# Substitutions in an antibody Fv against a Thermobacillus putative nucleotidyltransferase

The target was a putative nucleotidyltransferase from Thermobacillus, possibly a single domain of it.

Target sequence: MPERILARLQALCSDTPALERLVLFGSRAKGTHKYNSDIDLAAYWNGKPPADFHSRVDDAVELYSFDLVDANAVANPLLREEIEKYGVVLYEKERQEE

Starting Fv: VH: EVQLVQSGPELKKPGASVKVSCKASGYTFEDYPINWVRQAPGQGLEWMGWILTYSGDPTYADDFKGRFVFSLDTSVSTAYLQISSLKAEDTAVYYCERGYILFNWGQGTLVTVSS VL: DIQVTQSPSSLSASVGDRVTITCITSTDDSFPLNWYQQKPGKVPKLLISGISLLRPGVPSRFSGSGSGTDFTLTISSLQPEDVATYYCLQKYGPLLTFGQGTKVEIK

Co-folded model of the target and the binder:
């Protein structure tokens, strides 16, 4: 994934208070992707996802195709493994009490 | 307040076994993996592997396949590292760490293996 | 087979100097790379995630950048409290790999 796209996604995530974590999965996370492969994203939410998040991701990824999965709703064990074991965290909200 | 509290230091002889515990609090244990990281005296950090807490599925780095076993007791939000057939070169501080980006660290457990 | 080569292994610099630490990865992917600081006798601390995201509470003199296989951590003006060993970390598949570390000292 191009660094420009990563930076744009990270900026969007930082501006999205309900988002806990954004994870890249699929072929791009495994290093098996082609140039035109979809950007597969899983989002972890604290509360209700914003209605406009999908369209904002679409803007951030420019001409790349993407899929956006609600990770909190994933029931398929193979998909969960793709996200949890092989996924690459692009953003994780700072939460603390540090 | 996320906390990872590890068991105390261990002094062992070669050939013995040790089990280090890592008790987690302040979050939902099954939401984050637990990593194990080794640091021998005066040396760098080595990622040993991780265990997915929702499934108990461990992944080991190549150098840690064999004598090193990760396990969980989810009823008490605790992860374990067991090292069998201890060798002098296993002398190190062992850290547990919560998460995918290695953000929250336990205090470390010194395991000393000497005759 | 995943290697992360960190350089230099140690350096000594004066207060106020710009310090640059480099990690070179064995894969030509744009995967996020993290940077850690370990002060003597302390547990490691995450400074930067995702190549360049500065963690809250980390001084702004720290920055990260990189592309392809070449990644850098920069301290724009070295301070006495920055004496530490610095590590990069990369994930490939289910595996994580630390660099060998860079020990930073004050002259």

All structures and binding outcomes described here came from computation, and none was measured.

## H:Y32F and H:Y100N

H: and L: mark the antibody's heavy and light chains, each numbered sequentially; unprefixed residues belong to the target. H:Y32 in CDR-H1 grazed R21, E92 and R95, while H:Y100 in CDR-H3 packed against R21, E84 and V89 and hydrogen-bonded to E84.

Predicted binding was far weaker than for the parent (the best design so far, here the starting Fv), and no reliable pose emerged. Losing the H:Y100 ring may have removed important packing, but the two substitutions could not be separated.

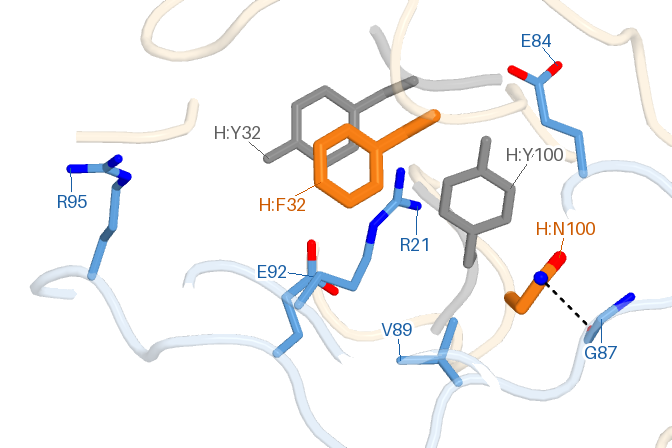
H:Y32F and H:Y100N near R21, E84, V89 and E92, with old side chains gray, new ones orange and target residues blue. Here and below, any dashes link polar atoms that lie close in one sampled model; only those that persist from model to model count as bonds in the text.

## H:Y54R

H:Y54 in CDR-H2 lay against R80 and E84. With arginine there, predicted affinity was about unchanged, and the parent stayed. The arginine only brushed those residues, and the H:Y100 hydrogen bond to E84 disappeared, suggesting that neither the ring nor that bond was essential.

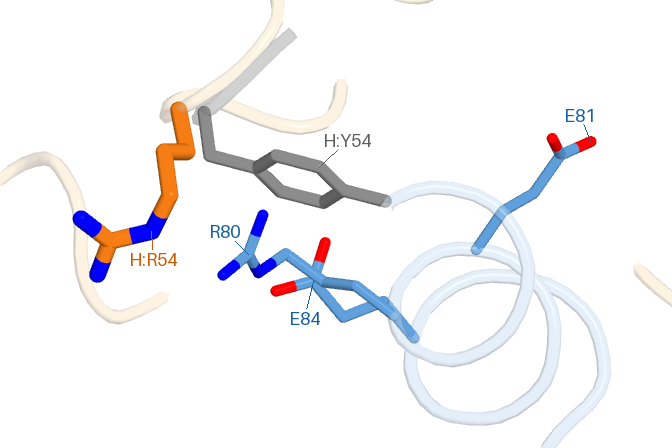
H:Y54R with R80, E81 and E84.

## H:Y100R

This substitution replaced only the tyrosine resting on R21, E84 and V89. Predicted affinity fell steeply, leaving no trustworthy pose. Like asparagine, arginine lacks an aromatic ring to cover V89, and its charge may also have been unwelcome beside R21.

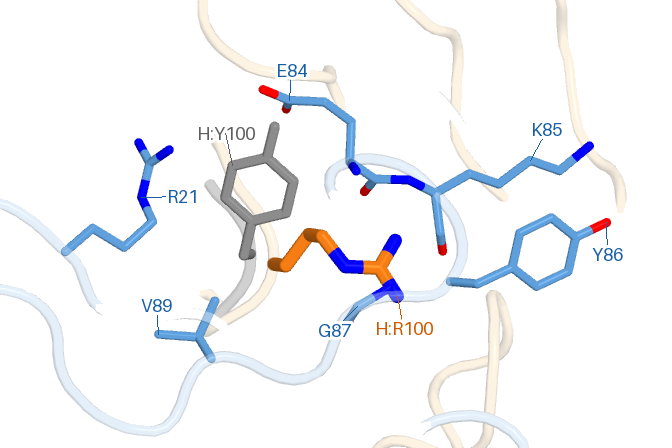
H:Y100R laid onto the parent's pose, near R21, E84 and V89.

## H:Y32F and H:L52Q

H:Y32 lightly touched R21, E92 and R95, and H:L52 in CDR-H2 packed on K85. The mutant scored far below the parent and could not be placed with confidence. Glutamine may have covered the aliphatic stem of K85 poorly, although H:Y32F, never tested alone, could also have been responsible.

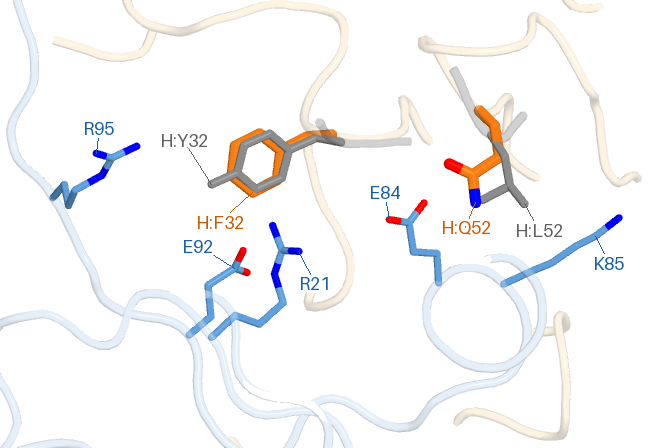
H:Y32F and H:L52Q with R21, K85, E92 and R95.

## L:S30W

L:S30 in CDR-L1 had no consistent contact with the target. The mutant scored level with the parent and was not kept. Tryptophan reached M1, P2, R28, H33 and I39, and L:F31 settled onto V88, so added contact did not by itself improve the prediction.

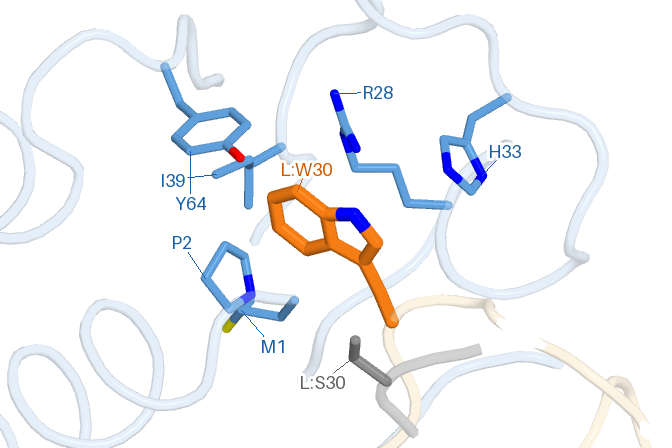
L:S30W with M1, P2, R28, H33 and I39.

## H:F103W

H:F103 in CDR-H3 rested on Q96, near the target's C-terminus. Predicted binding held steady, and the parent was retained. The larger ring lay on E94 instead, perhaps exchanging one peripheral contact for another of similar worth.

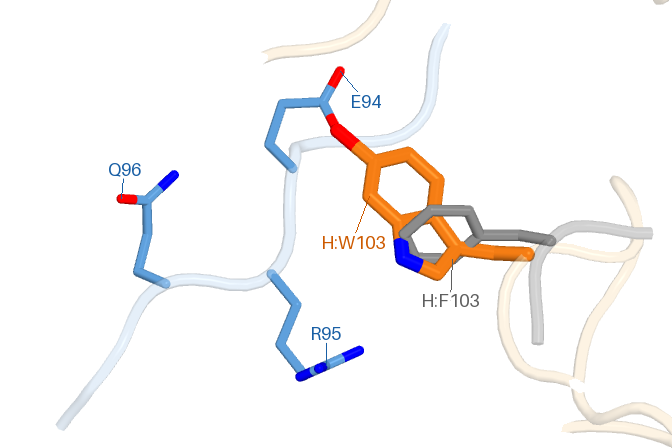
H:F103W with E94, R95 and Q96.

## L:F31V, L:I51V and L:L53S

L:F31 in CDR-L1 skimmed V88. In CDR-L2, L:I51 packed on L6 and L:L53 just reached Q10, both on the target's N-terminal helix.

Predicted affinity fell. L:V31 packed on V88 and L:S53 hydrogen-bonded to Q10, but L:V51 only grazed E3 and L6. Thinner hydrophobic cover of the helix was a plausible cause, though no substitution was isolated.

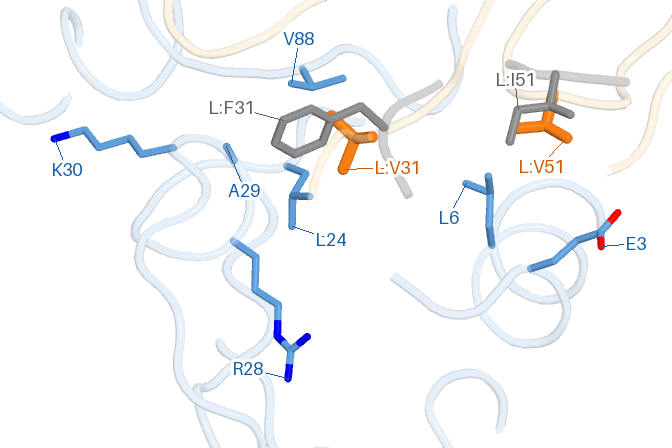
L:F31V and L:I51V with E3, L6, A29 and V88.

## H:F103L, L:R55K and L:G93D

H:F103 lay on Q96, L:R55 in CDR-L2 hydrogen-bonded to the backbone of E92, and L:G93 in CDR-L3 lightly touched A29, K85 and Y86.

Predicted binding was much weaker, with no dependable pose. Lysine might have missed the arginine's hydrogen bond, or aspartate might have crowded the space left by glycine; the cause remained unresolved.

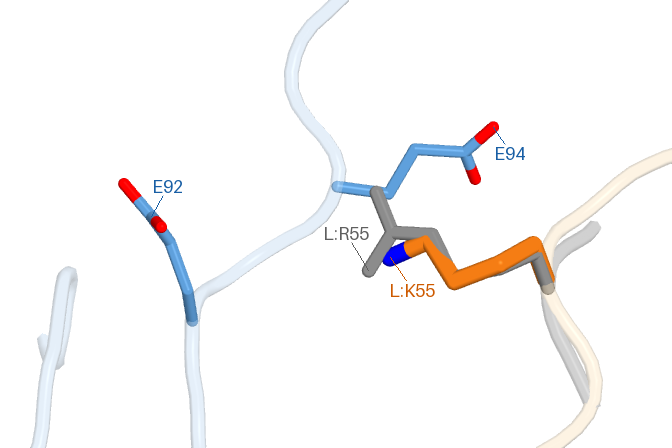
L:R55K laid onto the parent's pose, near E92 and E94.

## L:G50Q

L:G50 in CDR-L2 made only glancing contact with L6 and Q10. This mutant scored below the parent. Yet glutamine hydrogen-bonded to the V89 backbone and packed on L90, and H:Y32 gained a hydrogen bond to E92, while H:F103 lost its packing on Q96. The contacts did not readily explain the decline.

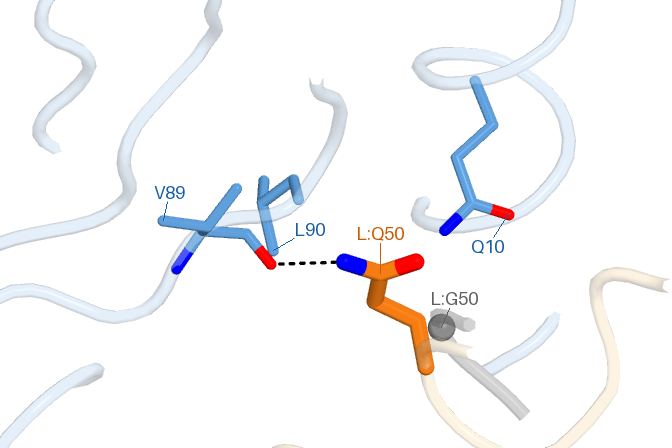
L:G50Q with Q10, V89 and L90.

## H:I101P, L:F31M and L:P56V

H:I101 in CDR-H3 packed on V89, L:F31 brushed V88, and L:P56 in CDR-L2 sat against E94. Predicted affinity dropped sharply, and no credible pose was found. Proline restricts the backbone and could have distorted CDR-H3 beside H:Y100, but the other substitutions could not be cleared.

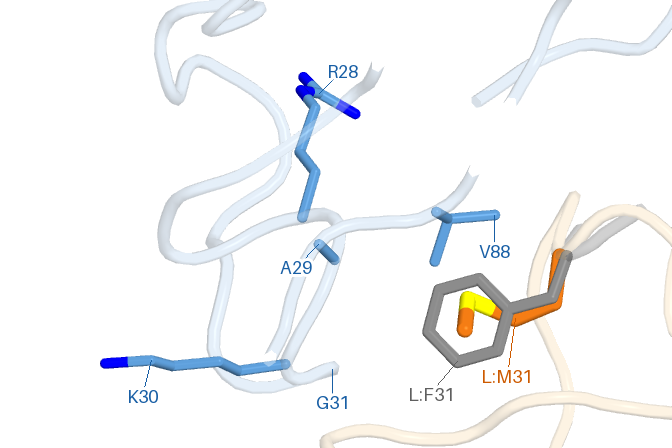
L:F31M with R28, A29, K30 and V88.

## L:I51L

L:I51 met the N-terminal helix at L6. With leucine, predicted binding was stronger, and this mutant became the parent.

L:L51 packed on both E3 and L6. Leucine branches farther from the backbone than isoleucine or valine, which probably let it cover more of the helix. Elsewhere, H:D57 no longer sat close to the like-charged E81, which may also have helped, and H:F103 loosened its contact with Q96.

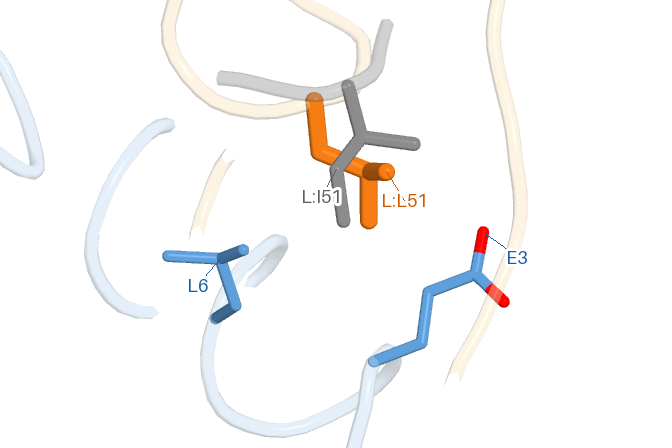
L:I51L with E3 and L6.

## H:Y54R and L:P56A

H:Y54 packed on R80 and E84, and L:P56 on E94. The pair scored above the parent, and both substitutions were carried forward.

H:R54 made no lasting contact and H:Y100 lost its hydrogen bond to E84, while the backbone of L:A56 hydrogen-bonded to E94. Replacing proline frees a backbone NH to donate such a bond. Since H:Y54R alone had been neutral in the earlier parent, L:P56A was the likelier contributor, though it was not tested alone.

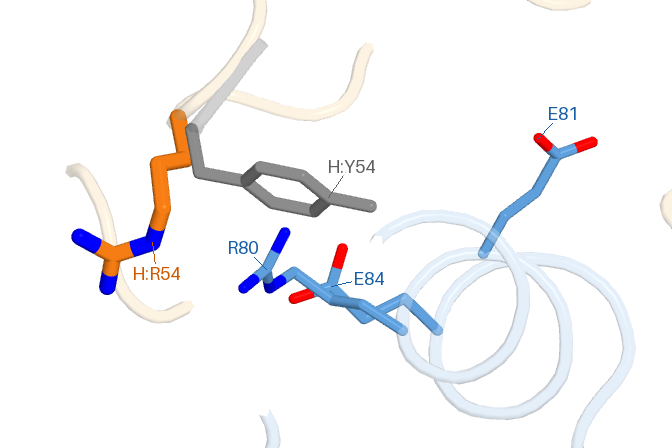
H:Y54R with R80, E81 and E84.

## H:F103T, L:D29V and L:F31L

In this parent, H:F103 grazed Q96, L:D29 in CDR-L1 grazed H33, and L:F31 packed on A29, K30 and V88. Predicted affinity rose, making this mutant the new parent.

H:T103 just reached E92, L:V29 had no persistent contact, and L:L31 packed on A29 and V88. Leucine may have fitted that small hydrophobic patch more comfortably, but the gain belonged to the three substitutions together.

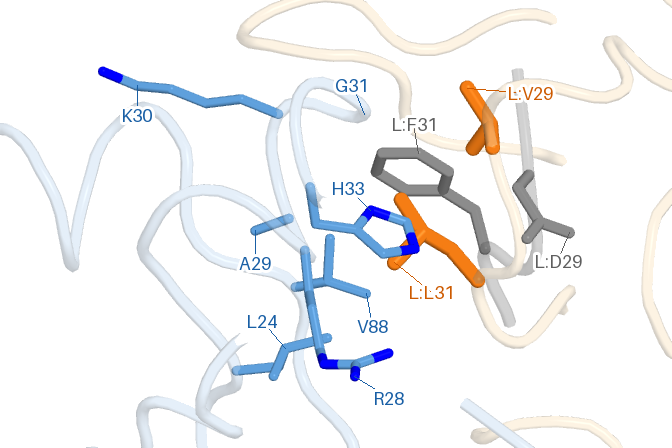
L:D29V and L:F31L with A29, K30, H33 and V88.

## L:A56T

L:A56 held E94 through a backbone hydrogen bond. Threonine left predicted binding essentially the same and was not adopted. It kept that bond and added one from its side chain, which perhaps gained little because water competes for exposed polar groups.

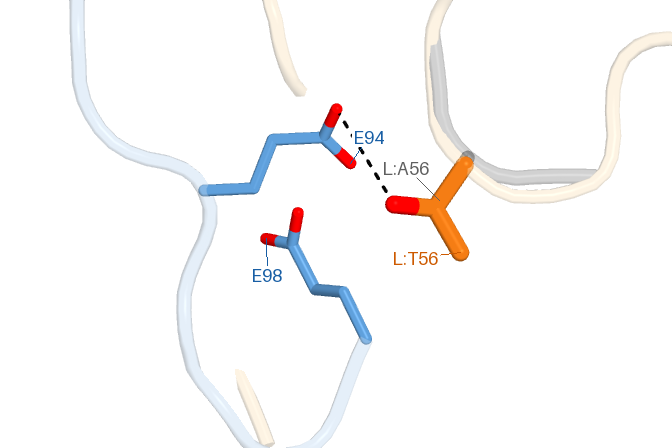
L:A56T with E94 and E98.

## L:G50N

The backbone of L:G50 now hydrogen-bonded to Q10. Predicted binding was weaker with asparagine. It preserved that bond and, like glutamine earlier, bonded to the V89 backbone and packed on L90. Both amides added contacts yet lost ground, suggesting that the loop needed glycine's small size or conformational freedom.

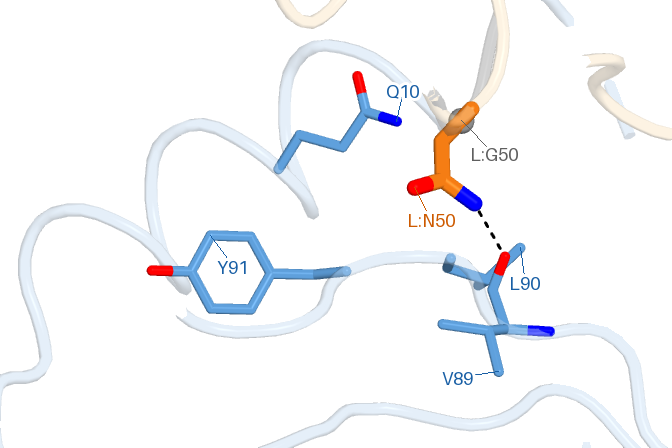
L:G50N with Q10, V89 and L90.

## H:Y100F, L:L31F and L:A56P

H:Y100 packed on R21, E84 and V89, L:L31 on A29 and V88, and the L:A56 backbone bonded to E94. The mutant scored below the parent.

H:F100 kept the tyrosine's packing partners, but L:F31 only skimmed V88, and L:P56 packed on E94 without the hydrogen bond. Like charges also drew together, H:R54 with R80 and H:D57 with E81. The light-chain reversions were plausible causes, although the missing hydroxyl could have mattered too.

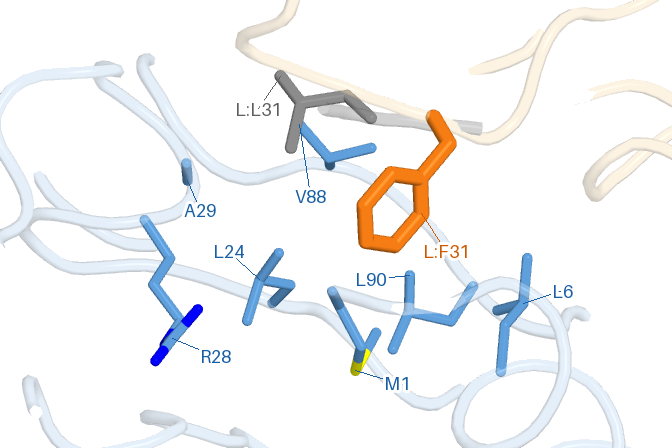
L:L31F with A29, V88 and L90.

## H:L102F and L:L31F

H:L102 in CDR-H3 had no stable target contact, while L:L31 lay on A29 and V88. Predicted affinity fell, so the parent stood.

H:F102 also made no steady contact, and L:F31 packed on V88 and L90 instead of A29. L:R55 gained a salt bridge to E98, but L:P32 lost L90, H:Y100 lost E84, and H:R54 approached R80. Either added ring could have shifted the interface.

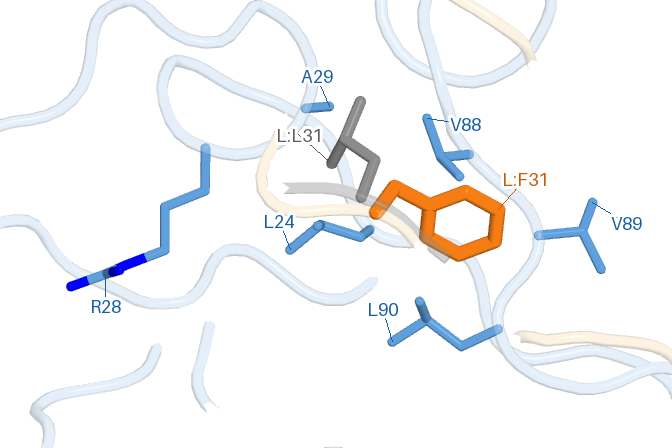
L:L31F with A29, V88 and L90.

## What the target favors

The best design carried H:Y54R, H:F103T, L:D29V, L:F31L, L:I51L and L:P56A. Its predicted binding was far stronger than the starting Fv's, and its interface was modelled with confidence.

Final Fv: VH: EVQLVQSGPELKKPGASVKVSCKASGYTFEDYPINWVRQAPGQGLEWMGWILTRSGDPTYADDFKGRFVFSLDTSVSTAYLQISSLKAEDTAVYYCERGYILTNWGQGTLVTVSS VL: DIQVTQSPSSLSASVGDRVTITCITSTDVSLPLNWYQQKPGKVPKLLISGLSLLRAGVPSRFSGSGSGTDFTLTISSLQPEDVATYYCLQKYGPLLTFGQGTKVEIK

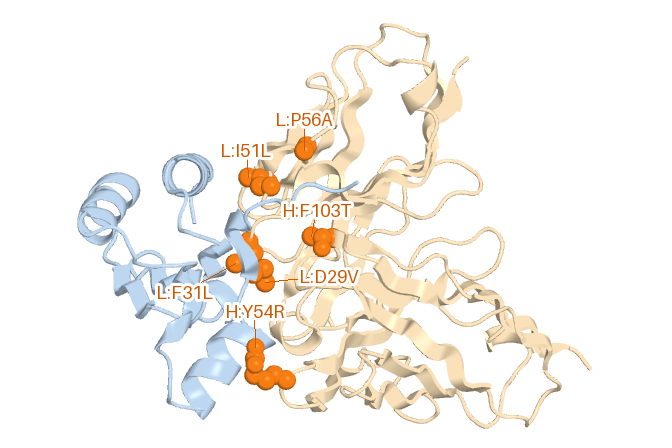
The final complex, with the target pale blue, the binder pale orange and side chains that differ from the start as orange spheres.

The predictions favored hydrophobic cover of the V88–L90 strand: an aromatic ring at H:Y100 across R21, E84 and V89, H:I101 on V89, and compact side chains at L:L31 and L:P32 on V88. On the N-terminal helix, they favored leucine at L:51 against E3 and L6, and glycine at L:50 beside Q10.

Polar contacts surrounded this packing. K85 lay against H:W50 and L:P94 and formed a salt bridge with H:D57, while L:K91 hydrogen-bonded to the backbone of K85, Y86 and G87. E94 took a salt bridge from L:R55 and a backbone hydrogen bond from position L:56, where alanine or threonine served. Most of these were retained contacts whose individual worth went untested.

The predictions argued against arginine at H:100 and amide side chains at L:50. Less certainly, because they came with other substitutions, they disfavored asparagine at H:100, proline at H:101 or L:56, and phenylalanine at L:31. Extra bulk at L:30 or H:103 brought no predicted benefit.